Biochemist: The target is an EF-hand domain-containing protein from Fusobacterium.

Target sequence: MELNRNHISLIHVAKQKLGLKEEEYRALLHQFNVNSSKDLTYAQFERLLEQFEKLGFESPYLSYKQKVRIKGLAKKVYGEDYKQALSKEIEKQAGYDIPFTRLNKEEASKMIIALEKIEEWKRKKGNL

Starting minibinder: SIIKKLKSPKLMRIIQFILYDISKDFPEVNNLLKELEDNGGGPLDISVPDDDNVSPEQKKKDSEILKKVLKIAEETKGDKEKRAKALEKLLNQ

This is the structural model for those sequences.
């Protein structure tokens, strides 16, 4: 699976903001056996972004904790096929379809609140 | 060992990330991970310590070691076992 242009751009922004020298950046890419960020899988992109955050990068996108929370809530509320339902909710709020990993911190916080409310409503309905 | 010559926590953490990926299949590098953690890279699950007290000259020396790590990574692409052995040889000097 290929990354989109915006994921690749974020990796380059993180490299710049962290002040990573070319050899440092290339060493991190080689842990995934790639020469360029364009060749990362989505899973490898997520691991690299986590490593950048641990190196001190403050991403404009949602934090790792927010990502884990959204994923966990979405699975609980929508089931194992949560990705389609989550994508629809994002499209309603953002006006176009983007991956939830492209939410900014504020949008992710609002999504968590919305999912928590849906979870609560389903729990009350199930109890009734 | 070469690990004791490293003073930049940032560069140690980059090497730790590389070794951690290898350790999933080749746990013999765990001793190197522990040594890097103890030498100042810190635990992988927290943010890296600051480099503020590391001189530019020392950062340059650390960078030369990282260039050797990068060369090994390039030469061993796709072969984690060979990479593990080469990195052990380098870092245990």
């Amino acid at each position: 699976m290929e990354l989109n242009r915006n994921h690749i751009s974020l990796i380059h922004v993180a490299k710049q903001k962290l002040g990573l020298k070319e050899e440092e950046y290339r060493a991190l890419l080689h842990q995934f056996n790639v020469n360029s960020s364009k060749d990362l899988t989505y899973a490898q992109f997520e691991r690299l972004l986590e490593q950048f955050e641990k190196l001190g990068f403050e991403s404009p996108y949602l934090s790792y904790k927010q990502k884990v929370r959204i994923k966990g809530l979405a699975k609980k509320v929508y089931g194992e096929d949560y990705k389609q339902a989550l994508s629809k909710e994002i499209e309603k709020q953002a006006g176009y379809d983007i991956p939830f990993t492209r939410l900014n911190k504020e949008e992710a916080s609002k999504m968590i609140i919305a999912l928590e409310k849906i979870e609560e409503w389903k729990r009350k309905k199930g109890n009734l | 060992s070469i690990i004791k010559k490293l003073k930049s926590p940032k560069l140690m953490r980059i090497i730790q990330f590389i070794l951690y990926d290898i350790s999933k299949d080749f746990p013999e590098v765990n001793n190197l991970l522990k040594e890097l953690e103890d030498n100042g890279g810190g635990p992988l699950d927290i943010s890296v310590p600051d480099d503020d007290n590391v001189s530019p000259e020392q950062k340059k020396k650390d960078s030369e070691i990282l260039k050797k790590v990068l060369k090994i990574a390039e030469e061993t692409k796709g072969d984690k076992e060979k990479r593990a052995k080469a990195l052990e040889k380098l870092l245990n000097q």

Structural biologist: These structures and binding effects are model predictions, so experiments might show something different.

Biochemist: In the binder's helix 3, S63 hydrogen-bonds to target E23. What does S63Q do?

Structural biologist: It is predicted to weaken binding. No reliable pose emerges, but glutamine may be too long to reproduce serine's bond.

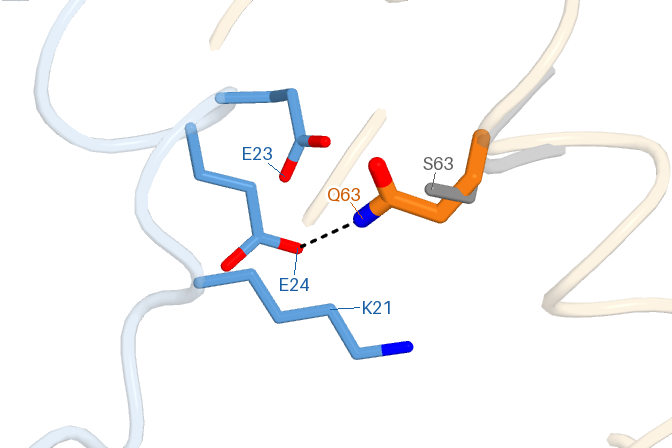
S63Q, with the old side chain gray, the new one orange, and target K21, E23 and E24 blue. In every panel, a dashed line is a polar contact in that particular model; some don't hold up in repeat predictions, and the text doesn't count them.

Biochemist: On the same helix, L70 rests against target E23, R26, A27 and H30. How about L70R?

Structural biologist: Predicted affinity decreases sharply, and the binding arrangement is uncertain. A positive charge probably fits poorly beside target R26.

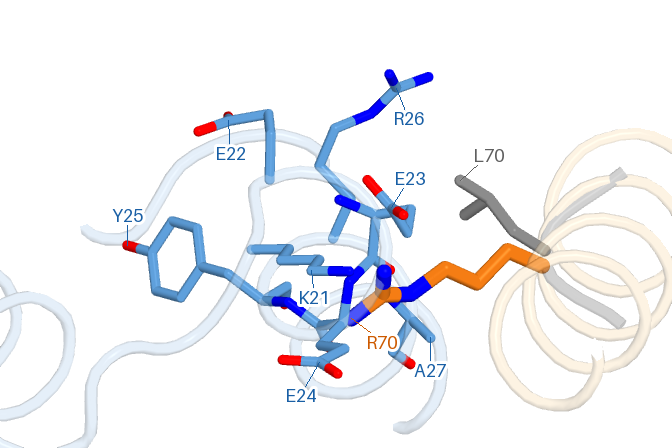
L70R laid onto the earlier pose, near target E23, R26 and A27.

Biochemist: And L66I, where helix 3 meets target E23 and E24?

Structural biologist: The modelled interaction gets stronger, making this the baseline. Isoleucine keeps both partners, and its branching may adjust the fit. Binder S63 gains a hydrogen bond to target K21, although binder K10 loses its salt bridge to target E24 and binder L70 leaves target H30.

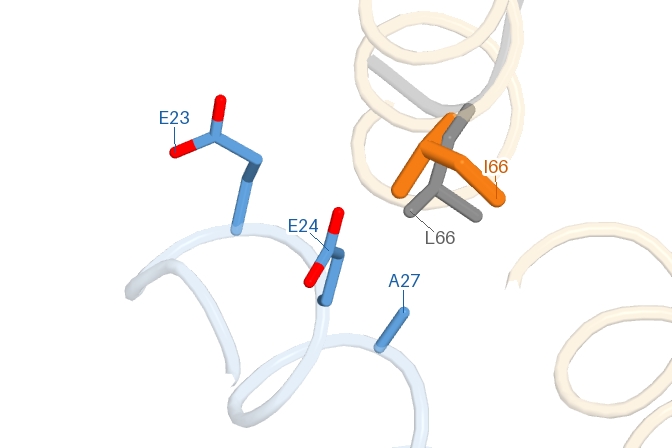
L66I beside target E23, E24 and A27.

Biochemist: In helix 1, I14 nestles against target E24, L28 and L55. What happens with I14V?

Structural biologist: It is predicted to diminish binding greatly, despite added contacts elsewhere. Valine reaches only target L28, suggesting that this largely hydrophobic patch needs isoleucine's extra carbon.

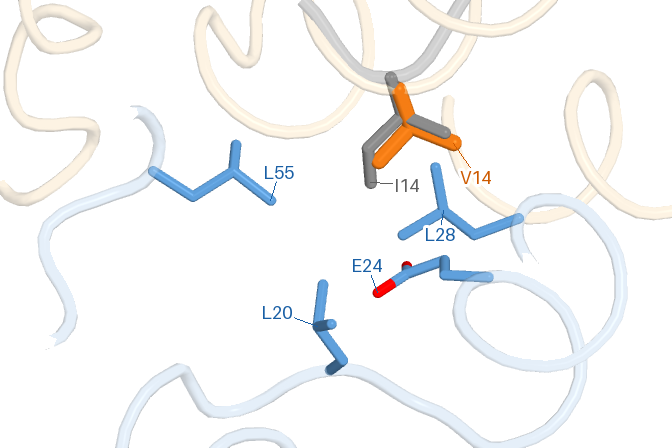
I14V with target L20, E24, L28 and L55.

Biochemist: Binder L70 now touches target E23, R26 and A27. What about L70K?

Structural biologist: The modelled interaction gets much weaker. Lysine keeps those neighbours, while binder S63 loses its bond to target K21. As with arginine, the likely cost is charge in a site suited to nonpolar packing.

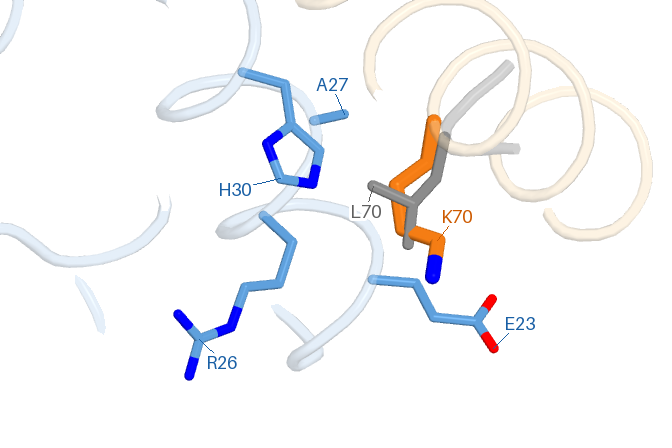
L70K among target E23, R26, A27 and H30.

Biochemist: Binder loop residue L44 hydrogen-bonds through its backbone to target K54. How does L44W fare?

Structural biologist: Predicted affinity decreases. Tryptophan only grazes that lysine, and binder S63 loses its bond to target K21. The bulky ring may displace the loop.

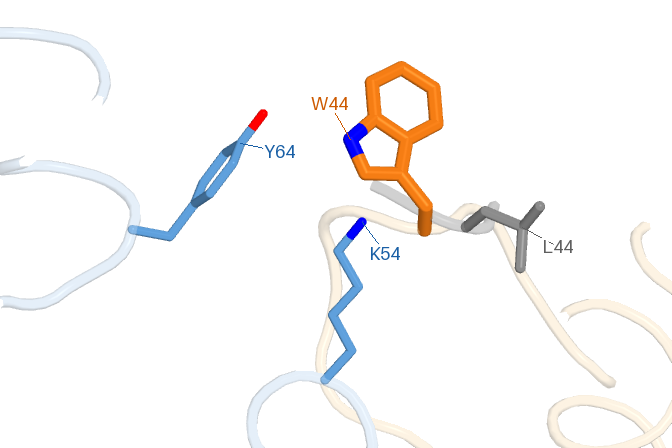
L44W near target K54 and Y64.

Biochemist: D21 in helix 1 forms a salt bridge with target R47. What follows from D21R?

Structural biologist: It is predicted to weaken binding severely. There is no dependable pose, but reversing the charge presumably turns attraction into repulsion.

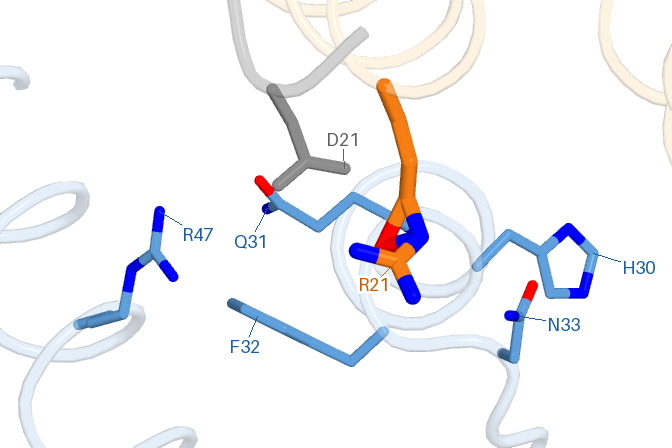
D21R with target Q31, F32 and R47.

Biochemist: And I46E, at a loop position that just brushes target K54?

Structural biologist: Predicted affinity increases, so I46E joins L66I in the baseline. The contact stays marginal and doesn't explain the gain. Longer-range attraction to the lysine is one possibility.

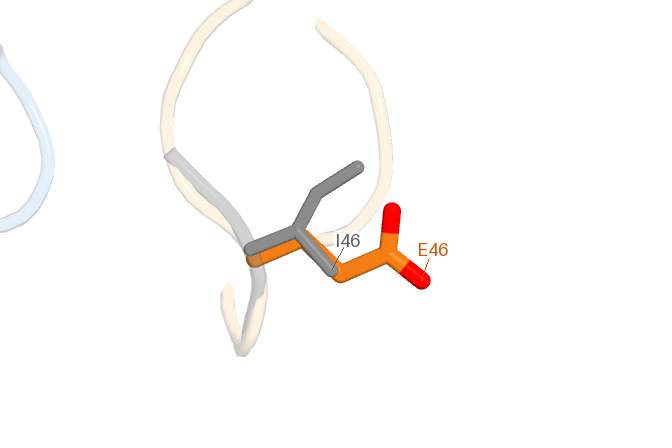
I46E, with no target residue close enough to draw.

Biochemist: What does I14K do to the isoleucine's seat against target E24, L28 and L55?

Structural biologist: The modelled interaction gets far weaker, with no trustworthy pose. Burying a charge against leucines is probably costly. Together with valine, this suggests that both size and hydrophobicity matter.

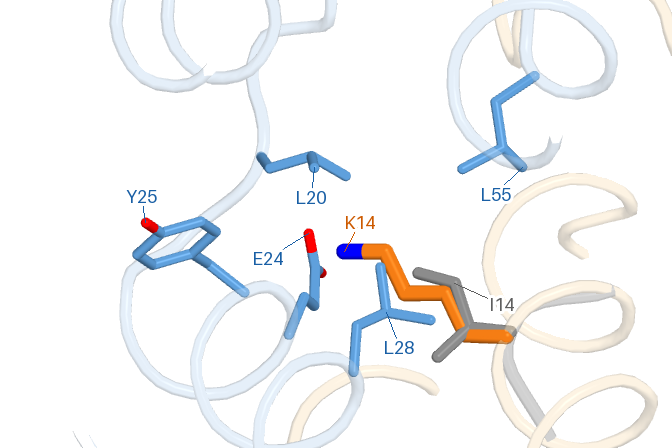
I14K laid onto the earlier pose, near target E24, L28 and L55.

Biochemist: In the binder's loop, S47 lightly touches target K54. What about S47P?

Structural biologist: Predicted affinity is essentially unchanged, and the baseline stays. Proline makes equally little contact, and the loop seems to tolerate its rigidity.

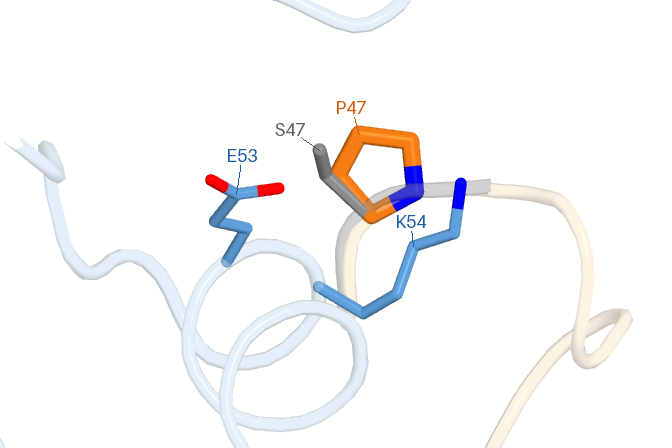
S47P beside target E53 and K54.

Biochemist: E74 in helix 3 makes a salt bridge to target R26 and leans on target H30. And E74Y?

Structural biologist: Predicted affinity decreases steeply. Tyrosine still meets the histidine but cannot pair charges with the arginine, which likely accounts for the loss.

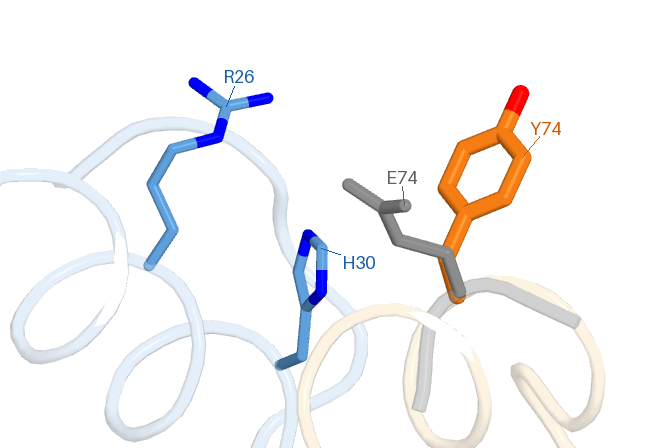
E74Y with target R26 and H30.

Biochemist: Binder loop residue D45 scarcely reaches target K54. Does D45H matter?

Structural biologist: The modelled interaction stays about the same, so aspartate remains. Histidine's backbone hydrogen-bonds to that lysine, with no evident benefit.

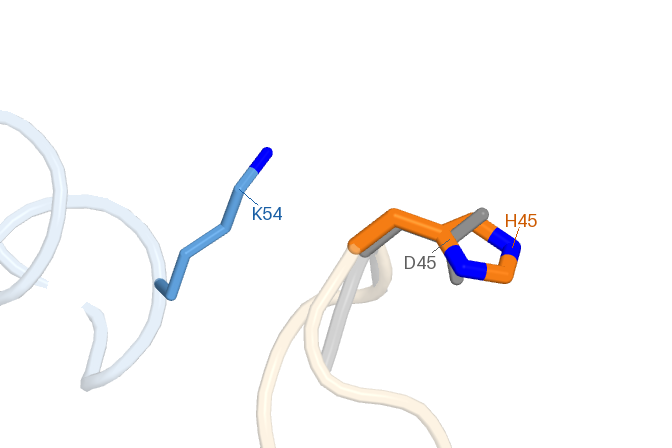
D45H next to target K54.

Biochemist: In helix 4, R83 hydrogen-bonds to the backbone of target H30. What does R83N do?

Structural biologist: Predicted affinity holds steady, and the baseline keeps arginine. Asparagine has no lasting target contact, and binder K77 and G78 let go of target N33. This edge apparently contributes little.

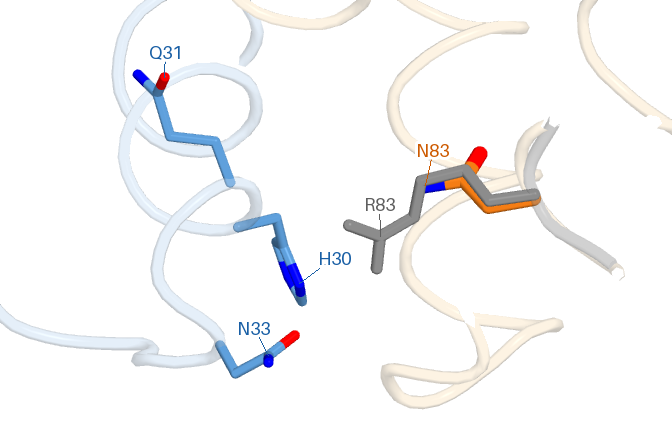
R83N near target H30, Q31 and N33.

Biochemist: Consider F17K+K24S+P49D+L70K. In helix 1, F17 lies against target L28, Q51, K54 and L55, and binder K24 sits near the like-charged target R47. Binder loop residue P49 has no stable contact, while L70 meets target E23, R26 and A27.

Structural biologist: This variant is predicted to diminish binding greatly and cannot be placed reliably. L70K was very damaging alone and may suffice. Losing the aromatic ring could add to that, but the other substitutions' effects can't be separated.

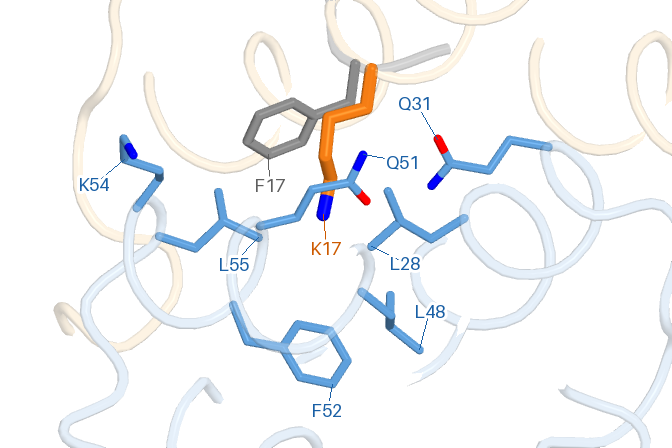
F17K laid onto the earlier pose, near target L28, Q51, K54 and L55.

Biochemist: And K77E, where a binder loop rests on target N33?

Structural biologist: Predicted binding is much the same, so it isn't carried forward. Glutamate keeps that contact and adds a hydrogen bond to target H30. Either charge seems acceptable here.

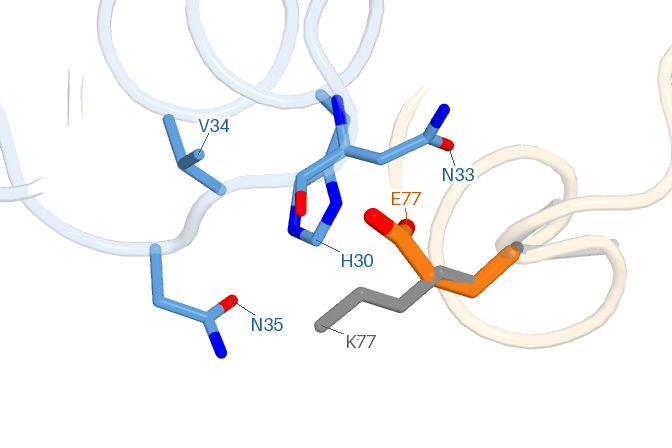
K77E with target H30 and N33.

Biochemist: What about L11I+S47P+I66L+A73L? L11 in helix 1 touches target E24, and binder S47 skims target K54. In helix 3, I66 meets target E23 and E24, and A73 meets target H30.

Structural biologist: The combination is predicted to boost binding and becomes the baseline. Binder positions 11, 47 and 66 keep their partners, while L73 spans target A27 and H30. Binder K10 settles against target E24 and regains its salt bridge, binder L70 trades target A27 for H30, and binder F17 loses target L28. The larger side chain at 73 may fill spare room, but no single substitution can take credit. S47P alone was neutral, and I66L reverses an earlier gain.

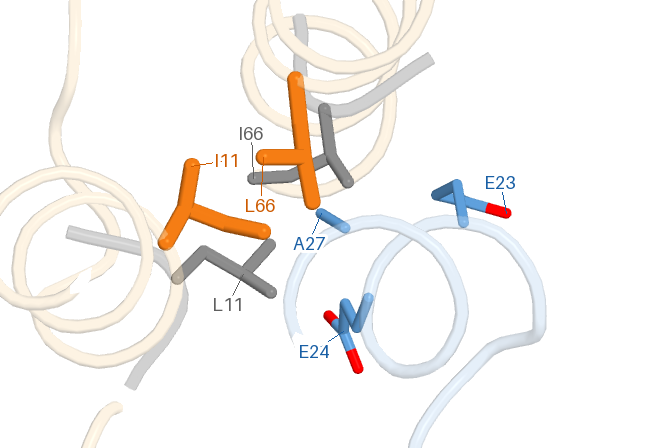
I66L and L11I beside target E23, E24 and A27.

Biochemist: With binder L66 back against target E23 and E24, how does L66H fare?

Structural biologist: The modelled interaction gets much weaker. Histidine keeps both neighbours and hydrogen-bonds to the backbone of target E23, but binder K10 and I11 lose their packing against target E24. The polar ring probably fits less well than leucine or isoleucine.

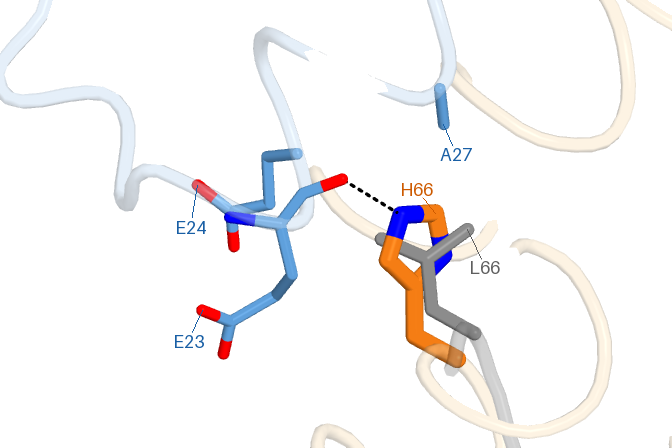
L66H with target E23, E24 and A27.

Biochemist: And D45E, at the loop aspartate that hardly contacts target K54?

Structural biologist: There is no appreciable change in predicted affinity, and the baseline stands. Like histidine, glutamate bonds to the lysine through its backbone, so the side chain may matter little.

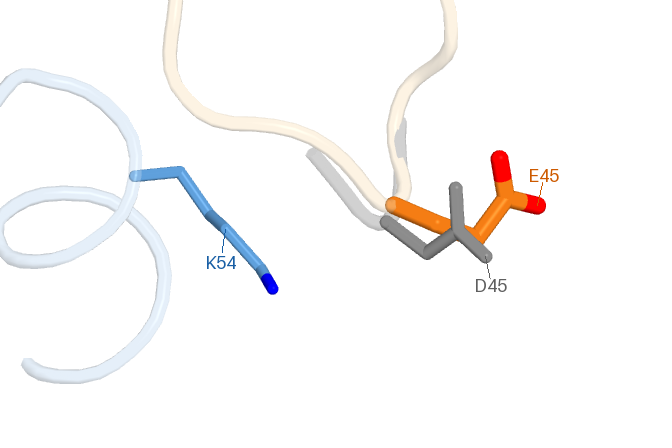
D45E next to target K54.

Biochemist: Which design ranks best overall?

Structural biologist: The one carrying L11I+I46E+S47P+A73L, whose predicted binding is far stronger than the start's, with a confidently modelled interface.

Its sequence: SIIKKLKSPKIMRIIQFILYDISKDFPEVNNLLKELEDNGGGPLDEPVPDDDNVSPEQKKKDSEILKKVLKILEETKGDKEKRAKALEKLLNQ

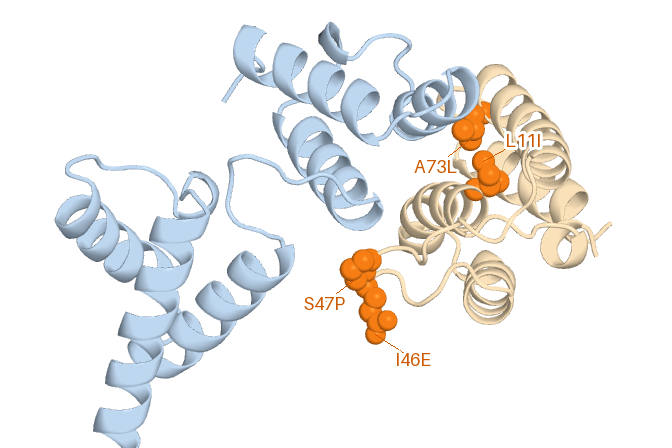
The final complex, with the target pale blue, the binder pale orange, and side chains that differ from the start as orange spheres.

Biochemist: What does this target want from a binder?

Structural biologist: The predictions favor nonpolar side chains on two binder helices. Helix 1 places I14 against target E24 and L28, and F17 against target Q51, K54 and L55, though F17 is never varied alone. Helix 3 lays leucine or isoleucine at 66, plus L70 and L73, along the target's E23 to H30 stretch.

They also favor acidic binder residues near the target's positive charges: D21 for target R47, E46 loosely for target K54, and E74 for target R26, although that last salt bridge is absent from the final model. Binder positions 45, 47, 77 and 83 tolerate the substitutions tried.

They disfavor shrinking binder position 14, positive charge at 14, 21 or 70, glutamine at 63, histidine at 66, tyrosine at 74 and tryptophan at 44. Preserving close packing and complementary charge appears to matter more than adding a hydrogen bond.